Designing a minibinder against a response regulator receiver domain

The target is a response regulator receiver domain protein from Rhodospirillales, and the sequence used here may be one domain of a larger protein.

Target sequence: MGTALIAEDDSQIRDLVSRWLEGSGWRVVAVDDGHDAIQLLAETPVDLVVADLFLKGDCGLGLLRRVNPHLTGMPVIILGQGGDGSALDYGRIATLLGAAGVLTRPFDRNEFLHTLAAALEPRTPGGQP

The site is a patch of helices and loops where aromatic and aliphatic side chains lie alongside charged ones. The binder is a helical, 91-residue miniprotein that meets this patch with its first two helices.

Starting binder sequence: MSEVEKFLRKAKQQRDFIRELIEDHRETGNYSLELKEPILSAIEKRLERFKKFKKEYPSELNSEESEELSELLEDFEELREEIEEFIEESQ

Structure prediction before any mutation:
Amino acid sequence: MGTALIAEDDSQIRDLVSRWLEGSGWRVVAVDDGHDAIQLLAETPVDLVVADLFLKGDCGLGLLRRVNPHLTGMPVIILGQGGDGSALDYGRIATLLGAAGVLTRPFDRNEFLHTLAAALEPRTPGGQP
Amino acid sequence: MSEVEKFLRKAKQQRDFIRELIEDHRETGNYSLELKEPILSAIEKRLERFKKFKKEYPSELNSEESEELSELLEDFEELREEIEEFIEESQ
């Protein structure tokens, strides 16, 4: 395990996900602003990013672009909103931009840990999606 | 937070996200056509929500909220045109 960065401005979600990651052996650094997340990535070794797609400061798309998961291999999990039927749309957008996992509200611990485990698996050339 | 405030907040967040996505594409030029469909789908769903919201809350908007709603509606209509145009330019 290593260091996980949580970028989420909803304090309840931020606290909950932090506790789940700590319970899984991660050291957690949490921010509520996209600019703070970018600054922290530049200053601190991070092994996992969990970020809200709609984050104040710089959005989750901006964070995905700066992390550049296709090049760096950094696993990024994007937390999306449910609601008006657009959750699948934003999940597909995040995946096309290199996210290793997408998890849409509402979710529980088991769903989060399942997504985390899948996001941490090495990618297999020619493997199934 | 009222239902009006929640609706406006979500719409602003979605508008800002899509605008930044378009800006990223213009800076990098590295987008597949696969992005067009989910972005357009998300925009169309938000536009439909604007229609339903006006039916559900016709008298709940103060003048500032009414102006904000009209601006957001225009913004999403512009984003729809921009997405169609920018993906065609990238081919």

All structures and outcomes here are computed predictions, and none is a laboratory measurement. Each candidate is made from the incumbent, the best design so far, and is compared with it.

1. Problem: Binder Asn62 sits in a loop and has no stable contact with the target. What is the likely effect of changing asparagine 62 to serine? Solution: Likely no real change, so the starting design remains the incumbent. Ser62 also stays clear of the target. Elsewhere, binder Gln14 gains a hydrogen bond to target Ser86, with no evident benefit.

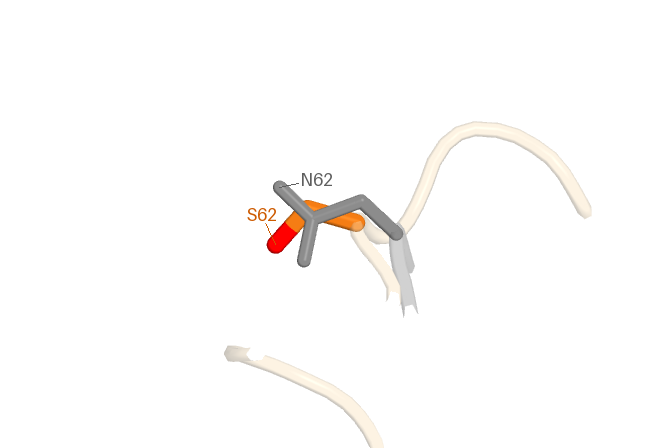
Asparagine 62 to serine, with the old side chain gray and the new one orange; target residues, blue in close-ups, are too distant to appear here. The close-ups each come from a single predicted structure, whose polar contacts are dashed; only those that persist from model to model count as bonds in the text.

2. Problem: Binder Arg49, in helix 2, grazes target Asp84. Is predicted binding lower or higher after changing arginine 49 to lysine? Solution: Neither; it is essentially the same, and the incumbent stays. Lys49 forms a salt bridge with Asp84. That may add little because binder Arg46 already pairs with the same carboxylate.

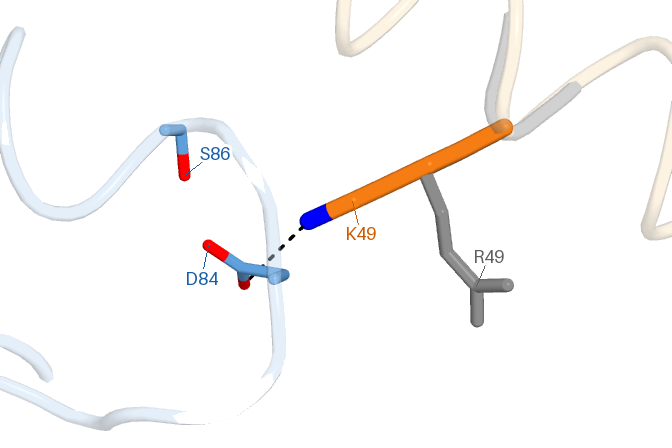
Arginine 49 to lysine near target Asp84 and Ser86, with the old binder laid onto the new pose.

3. Problem: Binder Glu34, in helix 2, rests against target Leu96. Does changing glutamate 34 to aspartate improve complementarity at the interface? Solution: No, predicted binding is unchanged, and the change is not kept. Asp34 still reaches Leu96, so the shorter acidic side chain seems to serve equally well.

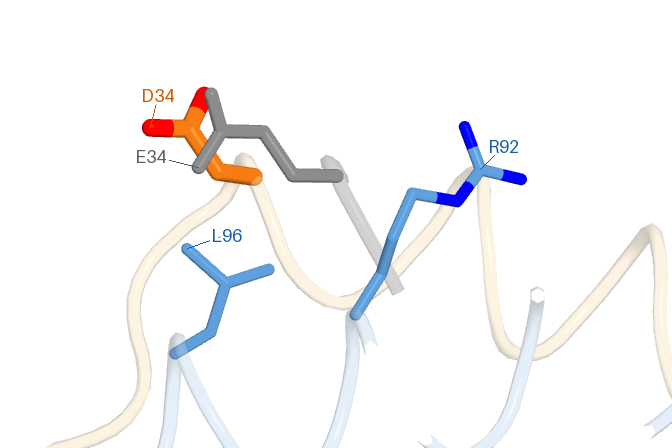
Glutamate 34 to aspartate, with target Arg92 and Leu96.

4. Problem: In binder helix 2, Ala42 lies against target Asp89 and Tyr90 and makes a backbone hydrogen bond to Asp89, while Arg49 grazes target Asp84. Can changing alanine 42 to glycine and arginine 49 to asparagine be regarded as beneficial? Solution: No, the pair is predicted to be detrimental and is dropped. Neither new residue holds a contact, and binder Lys45 loses its salt bridge to Asp89. Glycine removes a packing methyl group and may loosen the helix, though the two effects cannot be separated.

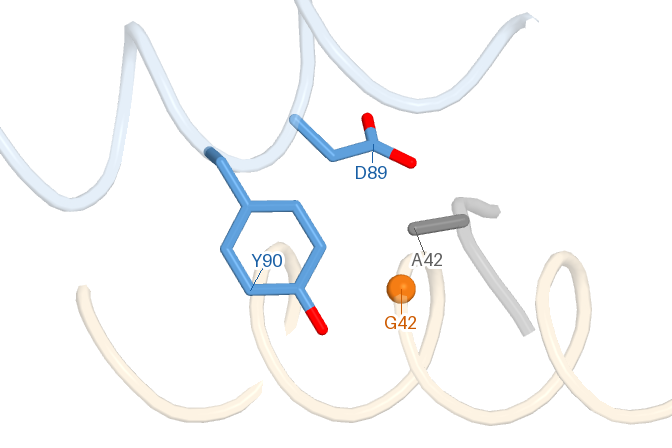
Alanine 42 to glycine, with target Asp89 and Tyr90.

5. Problem: Binder Glu27, in helix 1, has no lasting target contact, and Glu37, in helix 2, just brushes target Arg92. Is changing glutamate 27 to valine and glutamate 37 to aspartate likely to harm binding? Solution: No, it is likely neutral, and the incumbent stands. Neither new residue engages the target, suggesting that the brush with Arg92 matters little.

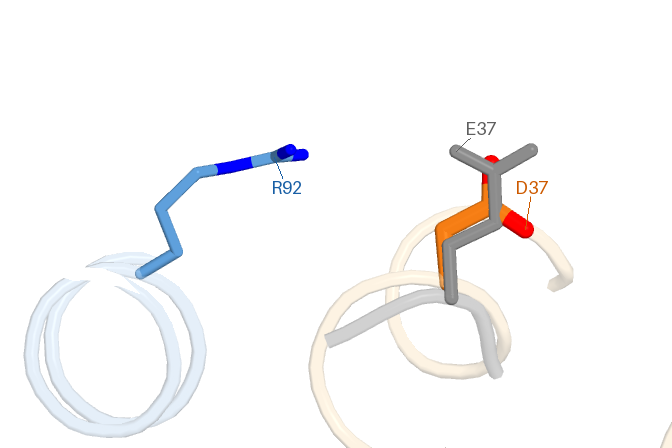
Glutamate 37 to aspartate, with target Arg92.

6. Problem: Binder Tyr31, in a loop, lightly touches target Leu97. What is the likely effect of changing tyrosine 31 to leucine? Solution: Likely no real change in binding, so tyrosine stays. Leu31 makes no consistent contact, and the light touch appears dispensable.

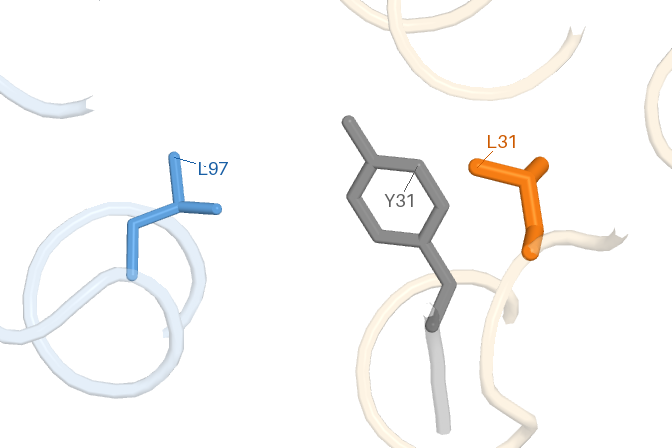
Tyrosine 31 to leucine, with target Leu97.

7. Problem: In binder helix 2, Pro38 sits against target Arg92 and Ile93, and Ile39 also meets Ile93. Is predicted binding lower or higher after changing proline 38 to leucine and isoleucine 39 to tryptophan? Solution: Much lower, and both changes are discarded. The new residues keep the same partners, but binder Ala42 no longer packs against target Asp89. Extra bulk may keep the helix from seating closely, although the contacts alone do not explain so large a loss.

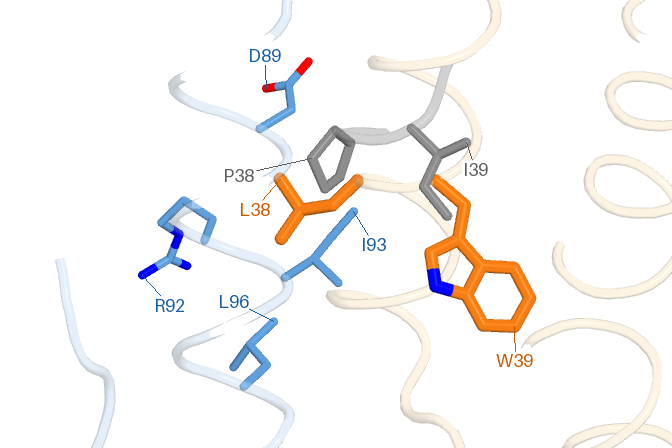
Proline 38 to leucine and isoleucine 39 to tryptophan, with target Asp89, Arg92, Ile93 and Leu96.

8. Problem: Binder Gln13, in helix 1, skims target Phe54 and Gln81, while Lys52, in helix 2, has no regular partner on the target. Does changing glutamine 13 to lysine and lysine 52 to arginine improve complementarity? Solution: Yes, predicted binding improves, and this candidate becomes the incumbent. Lys13 forms a salt bridge with target Asp9, lies against Phe54 and hydrogen bonds to its backbone. Arg52 stays unengaged, so lysine's reach and positive charge at position 13 are the likelier cause, though neither change is tested alone.

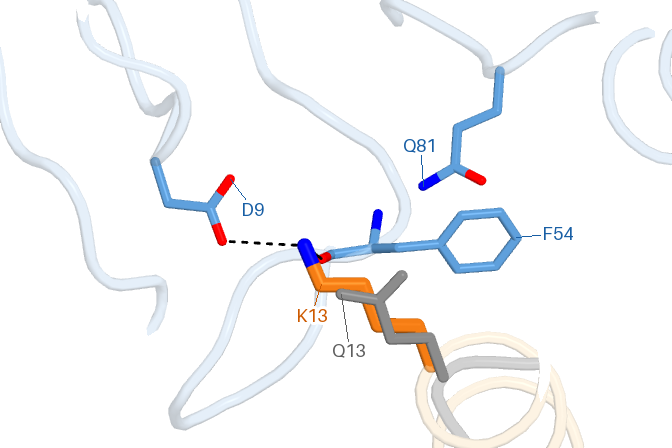
Glutamine 13 to lysine, with target Asp9, Phe54 and Gln81.

9. Problem: Binder Leu21, in helix 1, nestles against target Leu61. Can changing leucine 21 to alanine be regarded as beneficial for engaging the target? Solution: No, it is predicted to be detrimental, and leucine stays. Ala21 misses Leu61 and only grazes target Arg65. Binder Leu35 picks up contact with target Leu97, but binder Lys13 loses its bridge to target Asp9. Alanine is probably too short to cover this hydrophobic spot.

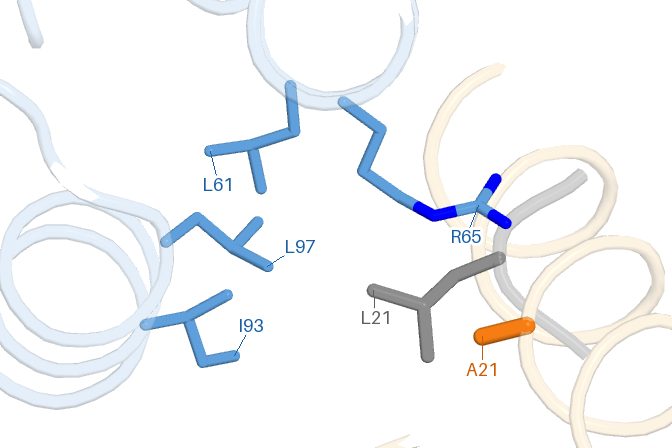
Leucine 21 to alanine, with target Leu61, Arg65, Ile93 and Leu97.

10. Problem: In binder helix 2, Glu34 touches target Leu96. Binder Lys45 lies along target Gly85 and Ser86, hydrogen bonds to the Gly85 backbone and forms a salt bridge with target Asp89. Is changing glutamate 34 to methionine and lysine 45 to methionine likely to harm binding? Solution: Yes, it is likely very harmful, and neither is kept. The binder can no longer be placed reliably on the target. Methionine cannot supply lysine's charge or hydrogen bond, a plausible cause, though position 34 may contribute.

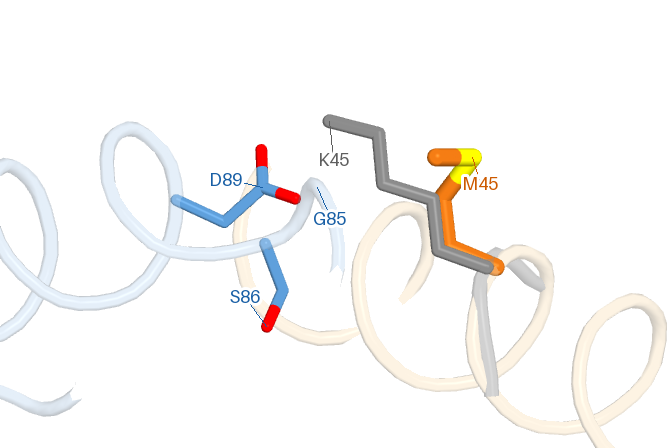
Lysine 45 to methionine near target Gly85, Ser86 and Asp89, with the candidate laid onto the earlier design's pose.

11. Problem: Binder Phe17, in helix 1, sits among target Leu53, Phe54, Leu61, Tyr90 and Ile93. What is the likely effect of changing phenylalanine 17 to isoleucine? Solution: Likely a loss in binding, so the incumbent holds. Ile17 reaches only target Cys59 and Tyr90. Binder Lys13 loses its bridge to target Asp9, and binder Glu20 its contact with Cys59. The smaller, branched side chain apparently cannot fill this hydrophobic patch as the ring does.

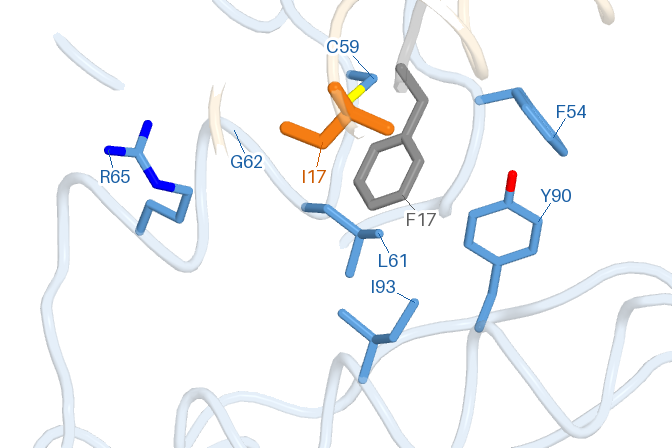
Phenylalanine 17 to isoleucine, with target residues including Phe54, Cys59, Leu61, Tyr90 and Ile93.

12. Problem: Binder Glu64, in helix 3, makes no persistent target contact. Is predicted binding lower or higher after changing glutamate 64 to alanine? Solution: Neither; it is about the same, and the change is left behind. Ala64 is likewise off the interface. Binder Lys10 gains contact with target Gln81 and a hydrogen bond to the backbone of target Gly82, without apparent advantage.

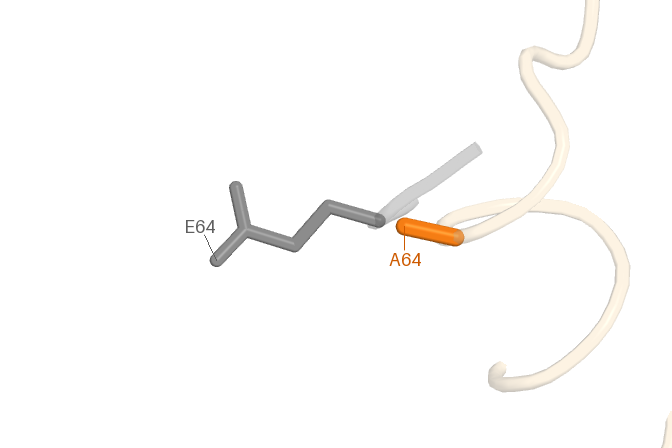
Glutamate 64 to alanine, with no target residue near enough to draw.

13. Problem: In binder helix 1, Phe17 occupies the hydrophobic patch around target Phe54 and Tyr90, and Asp24 lies against target Arg65 in a salt bridge. Does changing phenylalanine 17 to histidine and aspartate 24 to proline improve complementarity? Solution: No, predicted binding worsens greatly, and the pair is dropped. No trustworthy bound arrangement emerges. Histidine may be too polar for the patch, while proline removes a charge and may distort the helix; either or both could be responsible.

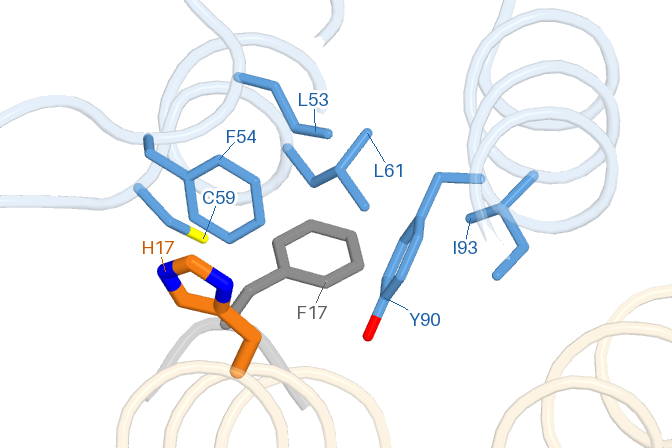
Phenylalanine 17 to histidine, with target Leu53, Phe54, Cys59, Leu61, Tyr90 and Ile93.

14. Problem: Binder Glu20, in helix 1, touches target Cys59 and lies near target Asp58, which is also negative. Can changing glutamate 20 to alanine be regarded as beneficial? Solution: Yes, it is predicted to be beneficial, and this candidate becomes the incumbent. Ala20 packs against Asp58. Removing the carboxylate probably relieves repulsion, and alanine also suits a helix.

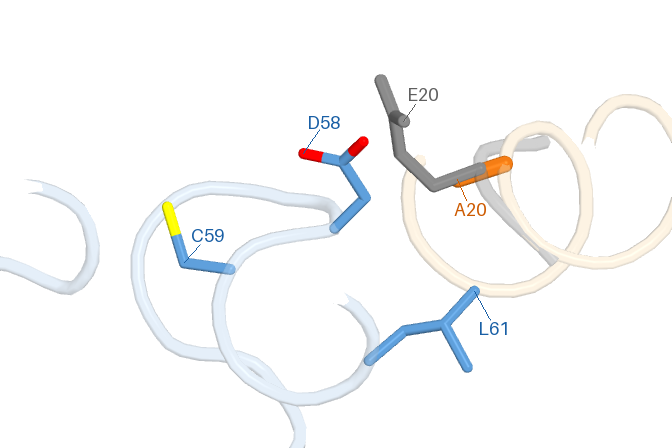
Glutamate 20 to alanine, with target Asp58, Cys59 and Leu61.

15. Problem: In binder helix 2, Ser41 hydrogen bonds to target Asp89, and Arg46 forms a salt bridge with target Asp84. Is changing serine 41 to threonine and arginine 46 to leucine likely to harm binding? Solution: Yes, it is likely very harmful, and the incumbent stays. The binder's position becomes too uncertain to assign contacts. Leucine cannot pair with an aspartate, and threonine may disturb the hydrogen bond, so both polar links could fail together.

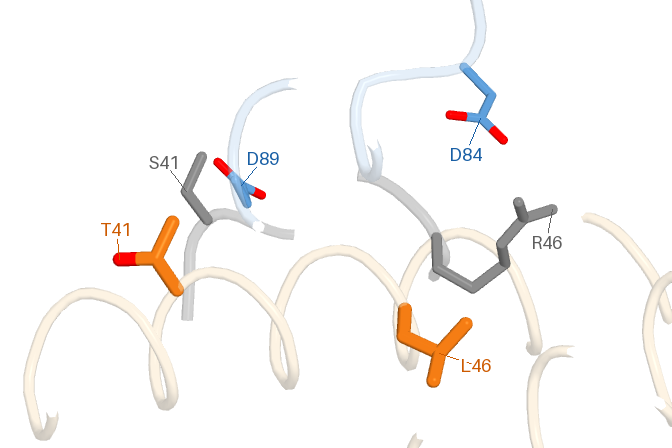
Arginine 46 to leucine and serine 41 to threonine, with target Asp84 and Asp89.

16. Problem: Binder Ser41 donates its hydrogen bond from helix 2 to target Asp89. What is the likely effect of changing serine 41 to threonine alone? Solution: Likely a loss in binding, so serine stays. Thr41 touches Asp89 without the hydrogen bond. Binder Pro38 and Ala42 lose their packing against Asp89, as binder Lys45 does against target Gly85. The added methyl group may crowd a close fit. The loss is milder than in candidate 15, suggesting that Leu46 adds harm there.

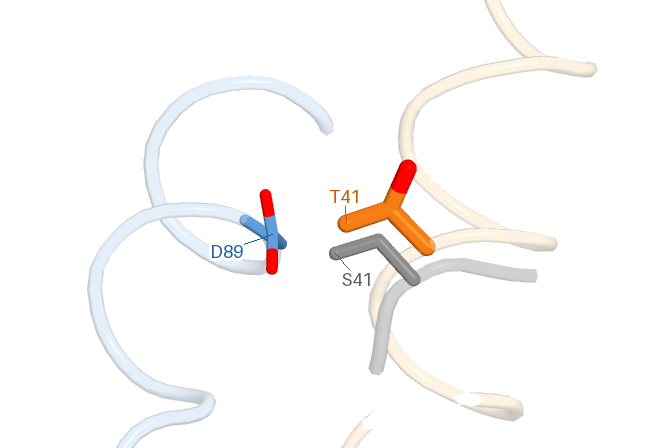
Serine 41 to threonine, with target Asp89.

17. Problem: In binder helix 2, Ala42 rests on target Asp89 and Tyr90, and Arg46 pairs with target Asp84. Is predicted binding lower or higher after changing alanine 42 to lysine and arginine 46 to tyrosine? Solution: Far lower, and neither is carried forward. The complex cannot be modelled with confidence. Lysine may be too large for alanine's space, and tyrosine lacks arginine's charge, but the share of each is unknown.

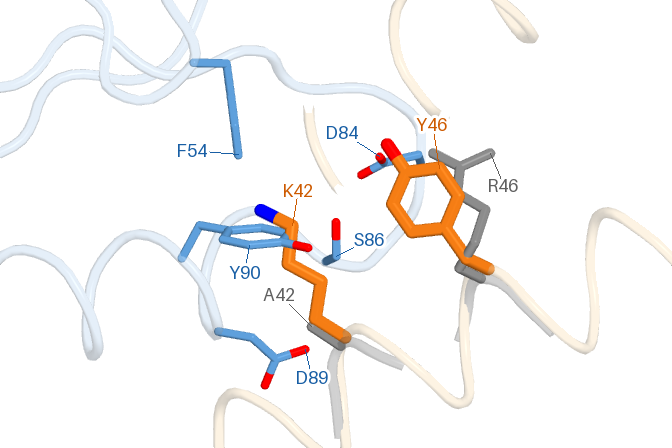
Alanine 42 to lysine and arginine 46 to tyrosine near target Phe54, Asp84, Ser86, Asp89 and Tyr90, with the candidate laid onto the earlier design's pose.

18. Problem: In binder helix 1, Gln14 lies against target Phe54 and Tyr90 and hydrogen bonds to target Asp84 and Ser86, while Asp24 pairs with target Arg65. Does changing glutamine 14 to tyrosine and aspartate 24 to threonine improve complementarity? Solution: No, predicted binding worsens sharply, and the incumbent stands. The binder finds no convincing placement. A bulky ring may not reproduce glutamine's hydrogen bonds, and threonine cannot form a salt bridge; both changes could contribute.

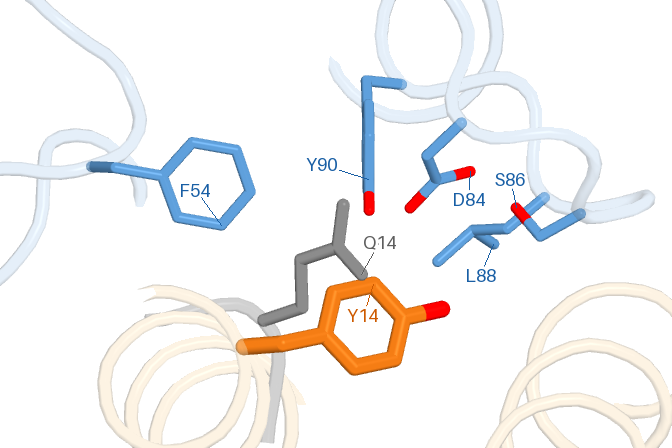
Glutamine 14 to tyrosine, with target Phe54, Asp84, Ser86, Leu88 and Tyr90.

19. Problem: Binder Lys13, in helix 1, pairs with target Asp9 and touches target Phe54, while binder Arg46, in helix 2, pairs with target Asp84. Can changing lysine 13 to methionine and arginine 46 to isoleucine be regarded as beneficial? Solution: No, the pair is predicted to be detrimental and is dropped. Met13 still meets Phe54 and Ile46 grazes target Tyr90, but both salt bridges vanish. Binder Gln14 trades its hydrogen bond with Asp84 for one with Tyr90, and binder Ala42 regains a backbone hydrogen bond to target Asp89. Lost charge pairing probably explains the decline. The pose survives, however, so losing the Arg46 bridge is unlikely to be the whole explanation for candidates 15 and 17.

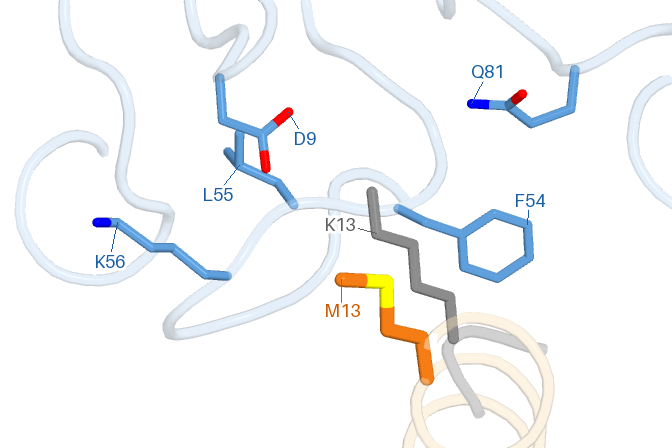
Lysine 13 to methionine, with target Asp9, Phe54, Leu55, Lys56 and Gln81.

The best design overall is candidate 14, which carries glutamine 13 to lysine, glutamate 20 to alanine and lysine 52 to arginine. It is predicted to bind better than the starting design, and its interface is modelled with confidence.

Final binder sequence: MSEVEKFLRKAKKQRDFIRALIEDHRETGNYSLELKEPILSAIEKRLERFKRFKKEYPSELNSEESEELSELLEDFEELREEIEEFIEESQ

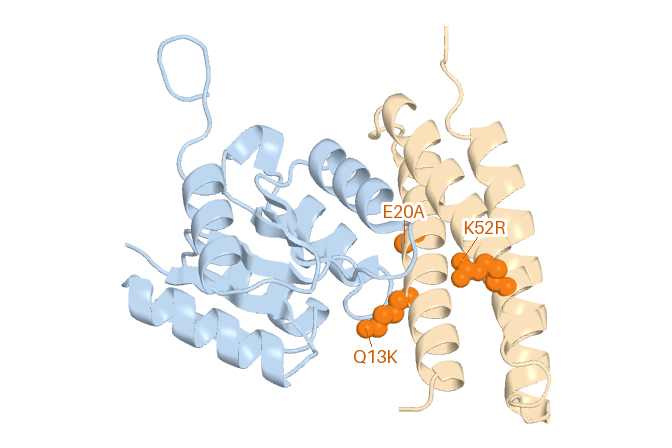
The final complex, with the target pale blue, the binder pale orange and the side chains that differ from the start as orange spheres.

On binder helix 1, the predictions favor a hydrophobic center: an aromatic Phe17 among target Leu53, Phe54, Leu61, Tyr90 and Ile93, and a side chain as long as Leu21 over target Leu61. Around it they favor matched charges, with binder Lys13 facing target Asp9, binder Asp24 facing target Arg65, and a small, neutral binder Ala20 beside target Asp58. Binder Gln14 supplies both packing and hydrogen bonds.

On binder helix 2, they favor a close fit, with Pro38 and Ile39 against target Ile93 and the small Ser41 and Ala42 against target Asp89. The binder's positive Lys45 and Arg46 pair with target Asp89 and Asp84. The evidence is clearest at binder positions 17, 20, 21 and 41, which are changed singly; the other preferences are inferred from paired changes and contacts.

The predictions argue against shrinking the hydrophobic anchors, adding bulk where helix 2 lies close to the target, placing an acid beside target Asp58, or trading salt bridges for uncharged side chains. The changes tried at the fringe of the interface or away from it appear to offer little.